# Mutating a minibinder, one variant at a time

The target is a bacterial formylmethanofuran dehydrogenase subunit E domain-containing protein.

Target sequence: MKLSLEEAEKFHGHLGPYLVIGMRIGEYAMEQLGITPYFGLKVEVECPPKPPVRCLVDGLQLVTGATYGKANILVKEQNKHVRVKITNTKNNREIQIELHPDIPIKIERWYQEMSEKKVVQNILAMDTRELFQIVKNQVGE

Starting binder, the first parent: QELTPDQRERLAAIRRAVREAIKEIRKNRSGSKEEAREALREVLVEAIEEVIDDPELHEAFFRIVEEAYRILDRIYDQ

Predicted structure:
Amino acid sequence: MKLSLEEAEKFHGHLGPYLVIGMRIGEYAMEQLGITPYFGLKVEVECPPKPPVRCLVDGLQLVTGATYGKANILVKEQNKHVRVKITNTKNNREIQIELHPDIPIKIERWYQEMSEKKVVQNILAMDTRELFQIVKNQVGE
Amino acid sequence: QELTPDQRERLAAIRRAVREAIKEIRKNRSGSKEEAREALREVLVEAIEEVIDDPELHEAFFRIVEEAYRILDRIYDQ
């Protein structure tokens, strides 16, 4: 993770688990596509319309450099899943990632048993395959 | 970027803690993979305290995390 967690907290105002999930999804997707941040990419997010889950959009912006102001991150609101598609706009290669639906349930359970700091640490230390899965990773797939 | 001796020592301590956890998992392979994953995550959560405030260490730490889970997979897939 190239962006510091301290910088992310300063931007978002709060170091929560969904901010970090967005950062982890974004970093993984960019590594898989072999792209660098800011330009030449597009991010499309499907997520609930309000916090806490929607906070992953900030994590995605921070890591990918796709931003509302540059119009290269788009958010489609819905309540059934969390999916992130990142596209390399130079060659149209893409990856689509879905947050495992068990993760919000685990986070709620953890909040009842531990501090938010520990919840975030669990998300940071979690196996990528337990946290999310690839649902599409090429153009036309 | 070149790490300081203190930063290198902190990463070495983390690698040692992960190796010890994996050694214990190998000894107790009769446990489930899910239980082993949880045990490994607990070690990594403790290790995060050593790196969370030092951005220069984050990339190296997350590579350690990835490697640790791949090793765990090999234990249970063989």

Every structure here, and every verdict on whether a mutation strengthens, weakens or preserves binding, comes from computation rather than measurement.

## E49Y

Q: On the binder's second helix, E49 forms a salt bridge with target K117 and a hydrogen bond to target Q121. Is predicted binding better after E49Y, or not?

A: It's worse, so the parent stays. The variant has no reliable bound structure. Tyrosine is uncharged, and losing the attraction to target K117 is a likely cost.

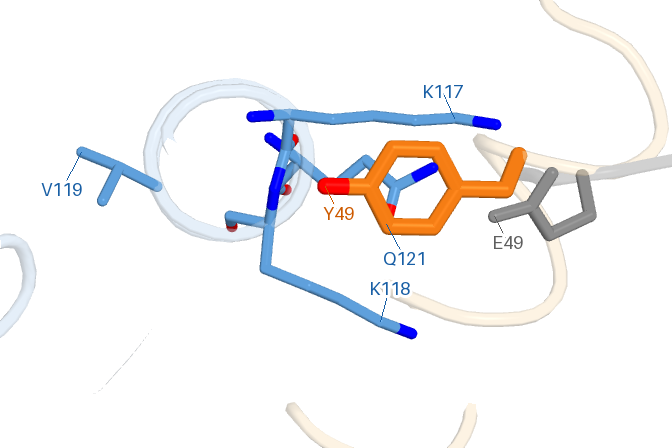
E49Y laid onto the parent's pose, with the old side chain gray, the new one orange, and target K117, K118, V119 and Q121 blue. In every panel, a dashed line is a polar contact in that particular model; only those that persist from model to model count as bonds in the text.

## R41F

Q: Binder R41, also on the second helix, lies against target N122, A125 and M126, hydrogen-bonding to N122 and pairing with the charge of E130. Is R41F predicted to be better, worse or a tie?

A: Worse, and the mutation is dropped. Its placement on the target is uncertain. Phenylalanine probably cannot replace arginine's flexible reach and polar tip.

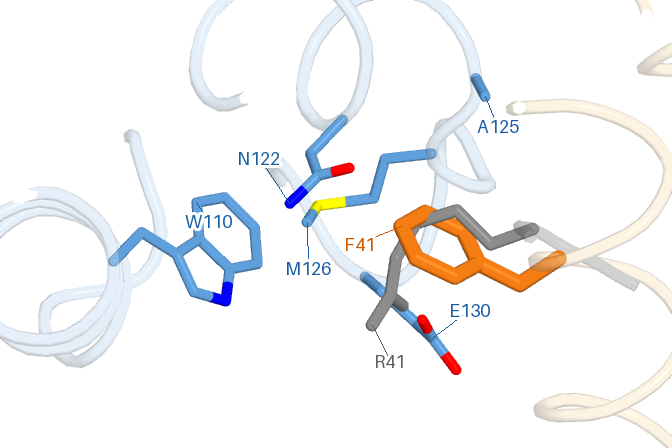
R41F beside target W110, N122, A125, M126 and E130.

## E59D

Q: E59, on the binder's third helix, only grazes target M1 and K2. Is E59D expected to increase affinity for the target?

A: Yes, an increase is expected, and this variant becomes the parent. Aspartate keeps the charge on a shorter side chain and skims the same residues, so the contacts do not explain the gain.

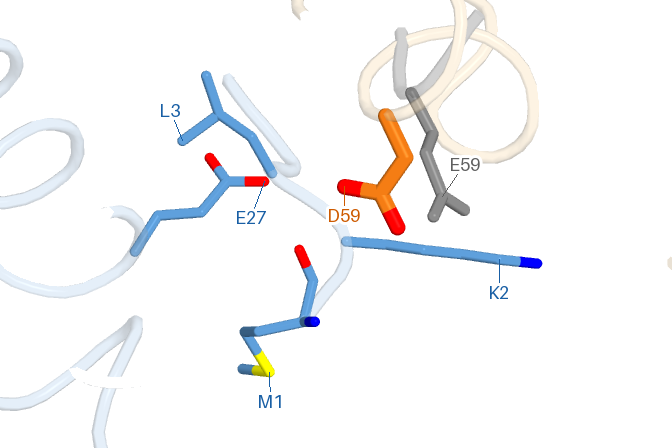
E59D near target M1, K2, L3 and E27.

## Y69H

Q: Binder Y69, on the third helix, hydrogen-bonds to the backbone of target A125 and rests against M126 and D127. Is modelled binding better after Y69H, or not?

A: It's far worse, and the parent stays. No dependable pose emerges. Histidine is aromatic and polar too, but probably too short to reach the backbone as tyrosine's hydroxyl does.

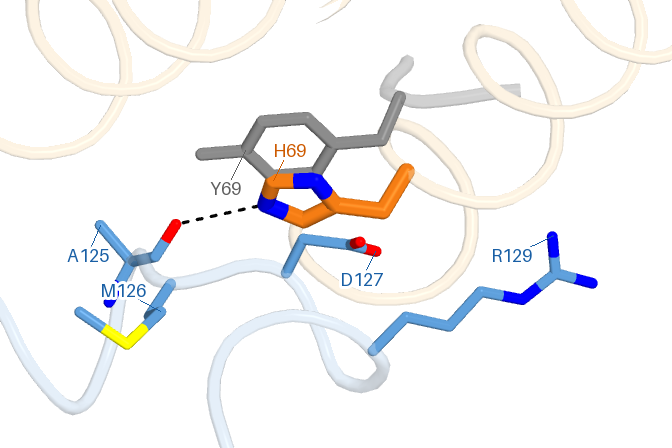
Y69H beside target A125, M126, D127 and R129.

## I48F and Y69H

Q: Binder I48, on the second helix, contacts target Q121 and L124, while binder Y69 engages target A125 through D127. Which prediction fits I48F with Y69H: better, worse or tie?

A: Worse, by a wide margin, and neither mutation is kept. The binder cannot be placed with confidence. Y69H alone is already very damaging, and a larger side chain at position 48 does not rescue it.

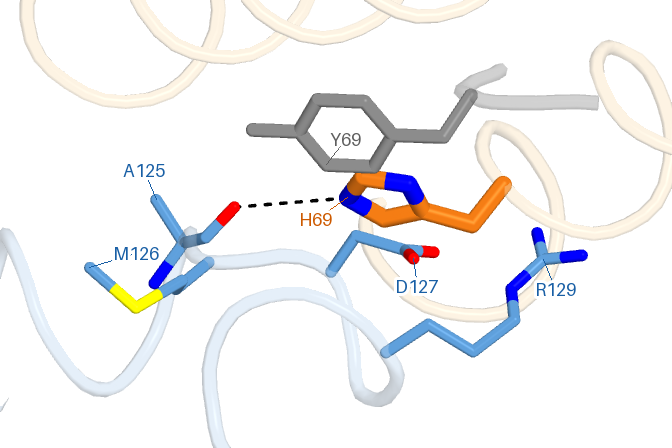
Y69H in the double variant, with target A125, M126, D127 and R129.

## I48F

Q: Now only binder I48 changes, at its seat against target Q121 and L124. Is I48F expected to increase affinity?

A: No, a decrease is expected, so isoleucine stays. The ring keeps target L124 but trades Q121 for L5. This spot may suit a compact, branched hydrophobic group better than a broad, flat one.

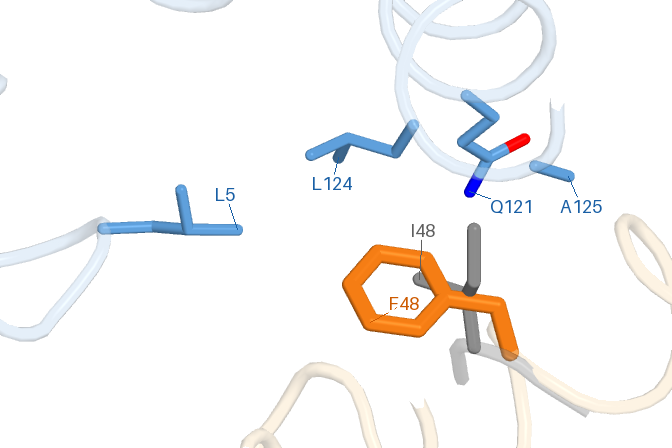
I48F among target L5, Q121, L124 and A125.

## I52F

Q: I52, in the loop between the binder's second and third helices, just brushes target L5. Is predicted binding better after I52F, or not?

A: Not better; it's about the same, and the parent stays. The ring reaches target L5, L15, K117 and Q121, yet the broader contact brings no clear benefit, for reasons the contacts leave open.

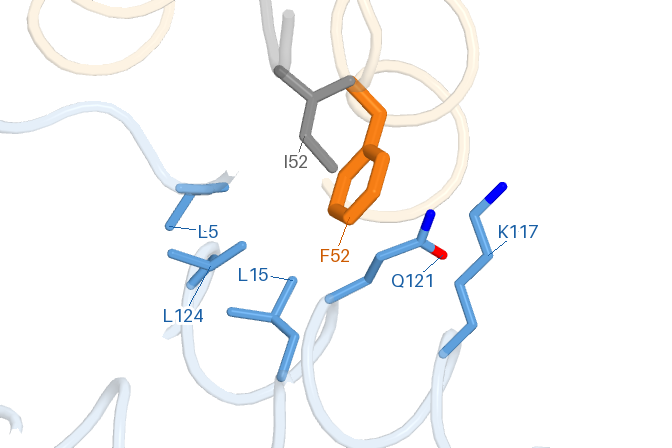
I52F among target L5, L15, K117, Q121 and L124.

## R37Q and Y69V

Q: Binder R37, on the second helix, makes a salt bridge with target D127, close to the like charge of R129. Binder Y69 holds target A125 through D127. Would you tag the prediction for R37Q with Y69V as better, worse or tie?

A: Far worse, and both are discarded. There is no trustworthy pose. Glutamine gives up the charge, and valine the ring and hydroxyl. Either loss could matter, and this variant cannot separate them.

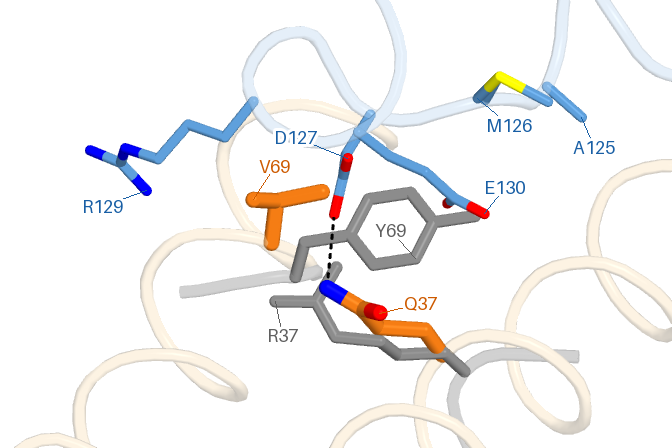
Y69V and R37Q with target A125, M126, D127, R129 and E130.

## V45A and I52F

Q: Binder V45, on the second helix, sits against target Q121 and N122, while binder I52 scarcely reaches target L5. Is V45A with I52F expected to increase affinity?

A: Yes, an increase is expected, and both mutations enter the parent. Binder A45 keeps contact with target Q121, binder F52 settles on target L5 and L15, and binder R37 gains contact with target E130. Since I52F alone ties, V45A makes the difference here, though it may need the ring as a partner. Perhaps the smaller side chain lets the helix sit more comfortably.

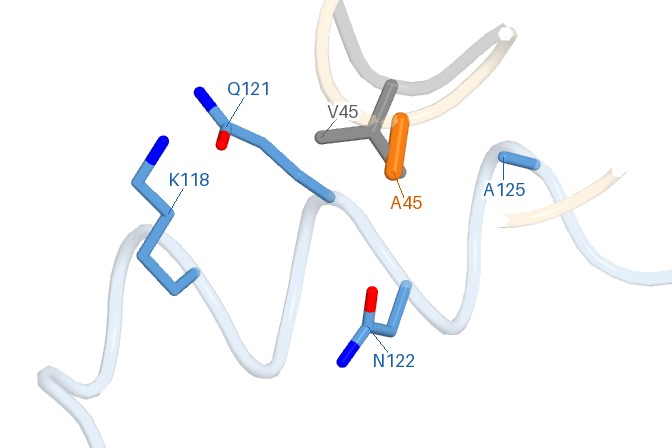
V45A facing target K118, Q121, N122 and A125.

## R41V

Q: In this parent, binder R41 hydrogen-bonds to target N122 and lies along A125 and M126. Is computed binding better after R41V, or not?

A: It's far worse, so arginine stays. The bound arrangement is unresolved. Valine is probably too short to span this patch, and its branching also suits helices poorly.

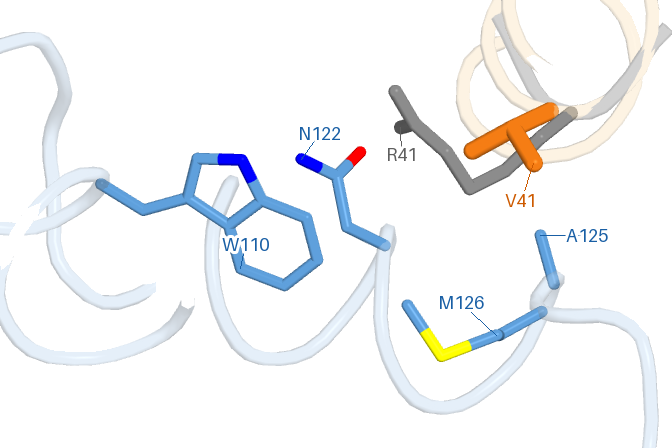
R41V beside target W110, N122, A125 and M126.

## R41S

Q: R41S puts a small polar group where the binder's arginine meets target N122, A125 and M126. Is the prediction better, worse or a tie?

A: Far worse, and the parent is unchanged. Serine only grazes target A125, and a new contact between binder H58 and target S4 does not compensate. Polarity without reach appears insufficient.

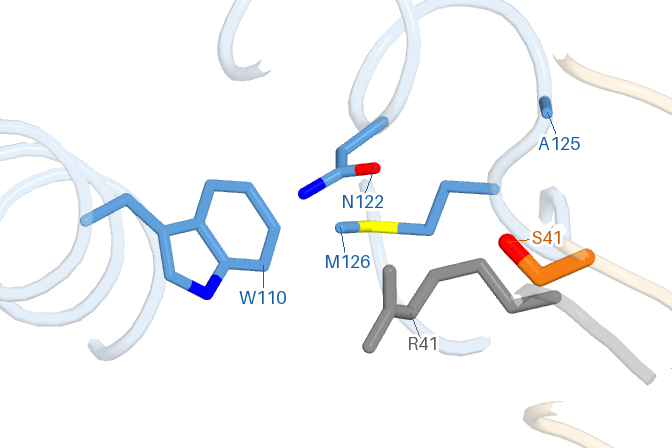
R41S beside target W110, N122, A125 and M126.

## Y69R

Q: Binder Y69 still bonds to the backbone of target A125 and leans on M126 and D127. Is Y69R expected to increase affinity?

A: No, a large decrease is expected, and tyrosine stays. No convincing pose is found, even though arginine could in principle pair with target D127. Together with the histidine and valine variants, this suggests a need for a rigid ring with a well-placed hydroxyl.

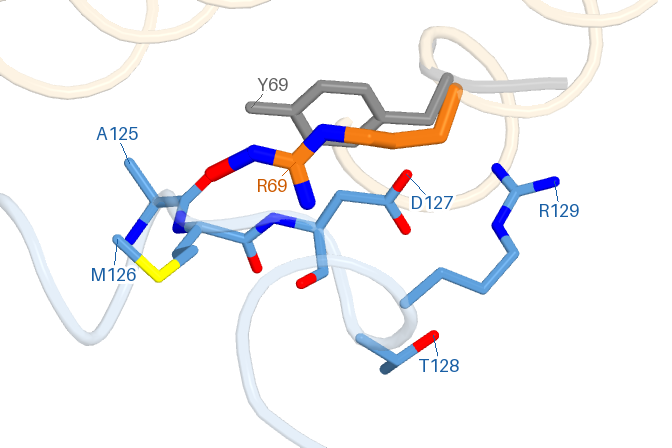
Y69R beside target A125, M126, D127, T128 and R129.

## D59Q

Q: Binder D59, on the third helix, makes only glancing contact with target K2. Is predicted binding better after D59Q, or not?

A: Far better, yes, and this is the new parent. The pose shifts, with binder Q59 resting against target E27 and E31. Binder F52 gains backbone-to-backbone hydrogen bonds with target L5 and E6, and binder L44 meets target A125. In exchange, binder R37 loses its packing against target E130, and binder R41 loses its hydrogen bond to target N122 and its contact with M126. Removing a negative charge plausibly lets the helix approach the target's glutamates, so the benefit may be spread across the reseated interface.

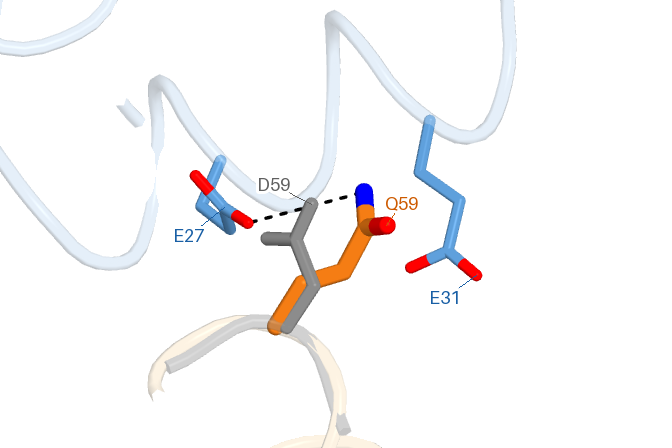
D59Q with target E27 and E31, the old binder laid onto the new pose.

## R37L and Q59M

Q: Binder R37 now forms salt bridges with target D127 and E130, near R129, and binder Q59 lies against target E27 and E31. Which tag fits the prediction for R37L with Q59M: better, worse or tie?

A: Worse, by a lot, so neither is kept. Binder L37 has no stable contact, whereas M59 still meets target E27 and E31. The lost salt bridges are the likelier cause, but neither mutation is tested alone.

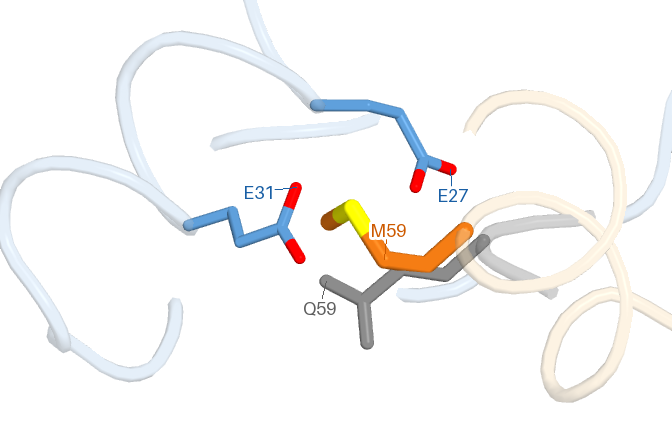
Q59M against target E27 and E31.

## R41V and H58K

Q: Binder R41 rests on target N122 and A125, and binder H58, on the third helix, touches target M1, S4 and L5. Is R41V with H58K expected to increase affinity?

A: No, a large decrease is expected, and the parent stays. Binder K58 keeps target S4 and L5, hydrogen-bonds to the backbone of L3 and forms a salt bridge with E27. Binder V41 touches only target N122, and binder R37, Q59 and E66 lose packing against target D127, E31 and T128, respectively. R41V is the natural suspect given its earlier result, but the effect of H58K alone is unknown.

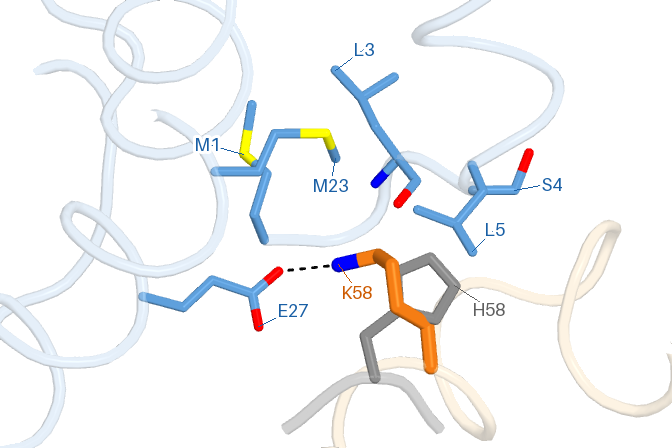
H58K among target M1, L3, S4, L5, M23 and E27.

## F52I

Q: Binder F52 lies against target L5, E6 and L15, and its backbone hydrogen-bonds to those of L5 and E6. Is modelled binding better after the reversion F52I, or not?

A: It's worse, so phenylalanine stays. Isoleucine keeps only the packing and backbone bond with target L5, although binder R41 regains its hydrogen bond to target N122. These side chains tie in an earlier parent, so the ring's value seems to depend on the pose and the surrounding mutations.

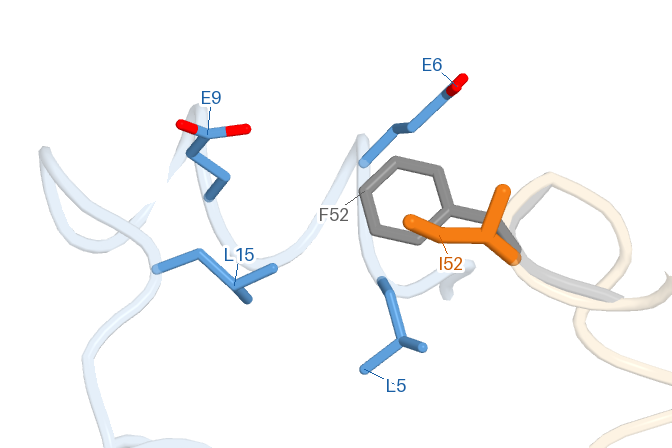
F52I beside target L5, E6, E9 and L15.

## F52M

Q: F52M puts a flexible hydrophobic chain where the binder's ring meets target L5, E6 and L15. Is the prediction better, worse or a tie?

A: Far worse, and the parent stands. Methionine likewise keeps only target L5, through packing and a backbone bond, while binder R41 again bonds to target N122. The ring's shape probably helps hold the loop in place, though the contacts do not explain why methionine fares worse than isoleucine.

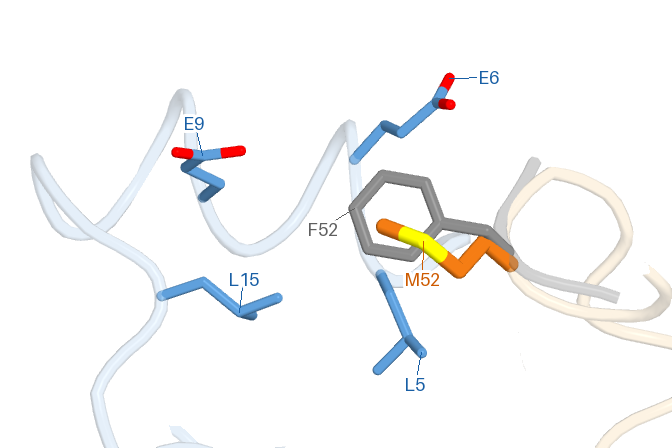
F52M beside target L5, E6, E9 and L15.

## The resulting design

The best design is the D59Q variant, which differs from the start by V45A, I52F and E59Q. It is predicted to bind far better than the starting binder, and its interface is modelled with confidence.

Final sequence: QELTPDQRERLAAIRRAVREAIKEIRKNRSGSKEEAREALREVLAEAIEEVFDDPELHQAFFRIVEEAYRILDRIYDQ

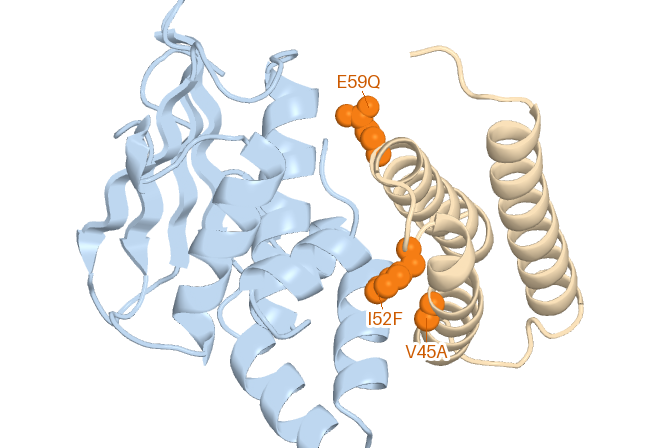
The whole final complex, with the target pale blue, the binder pale orange, and the side chains changed by V45A, I52F and E59Q as orange spheres.

## What this target wants

Along target N122 through E130, the predictions favor keeping the binder's tyrosine at 69, whose hydroxyl can reach the backbone of target A125, and its long, flexible arginine at 41. Every variant replacing either fares worse. Arginine at binder position 37 complements target D127 and E130, though it is only ever changed alongside another residue.

Near target Q121 and L124, they favor a small alanine at binder position 45, at least alongside F52, and a compact isoleucine at 48. In the final pose, they favor phenylalanine at binder position 52 against target L5, E6 and L15, and neutral glutamine at binder position 59 facing target E27 and E31.

The predictions argue against short side chains at binder position 41, phenylalanine at 41 or 48, swapping the glutamate at 49 for tyrosine, giving up the ring at 52, and returning to an acid at 59. They also caution against judging a mutation by its new contacts alone, since those can come with losses elsewhere on the interface.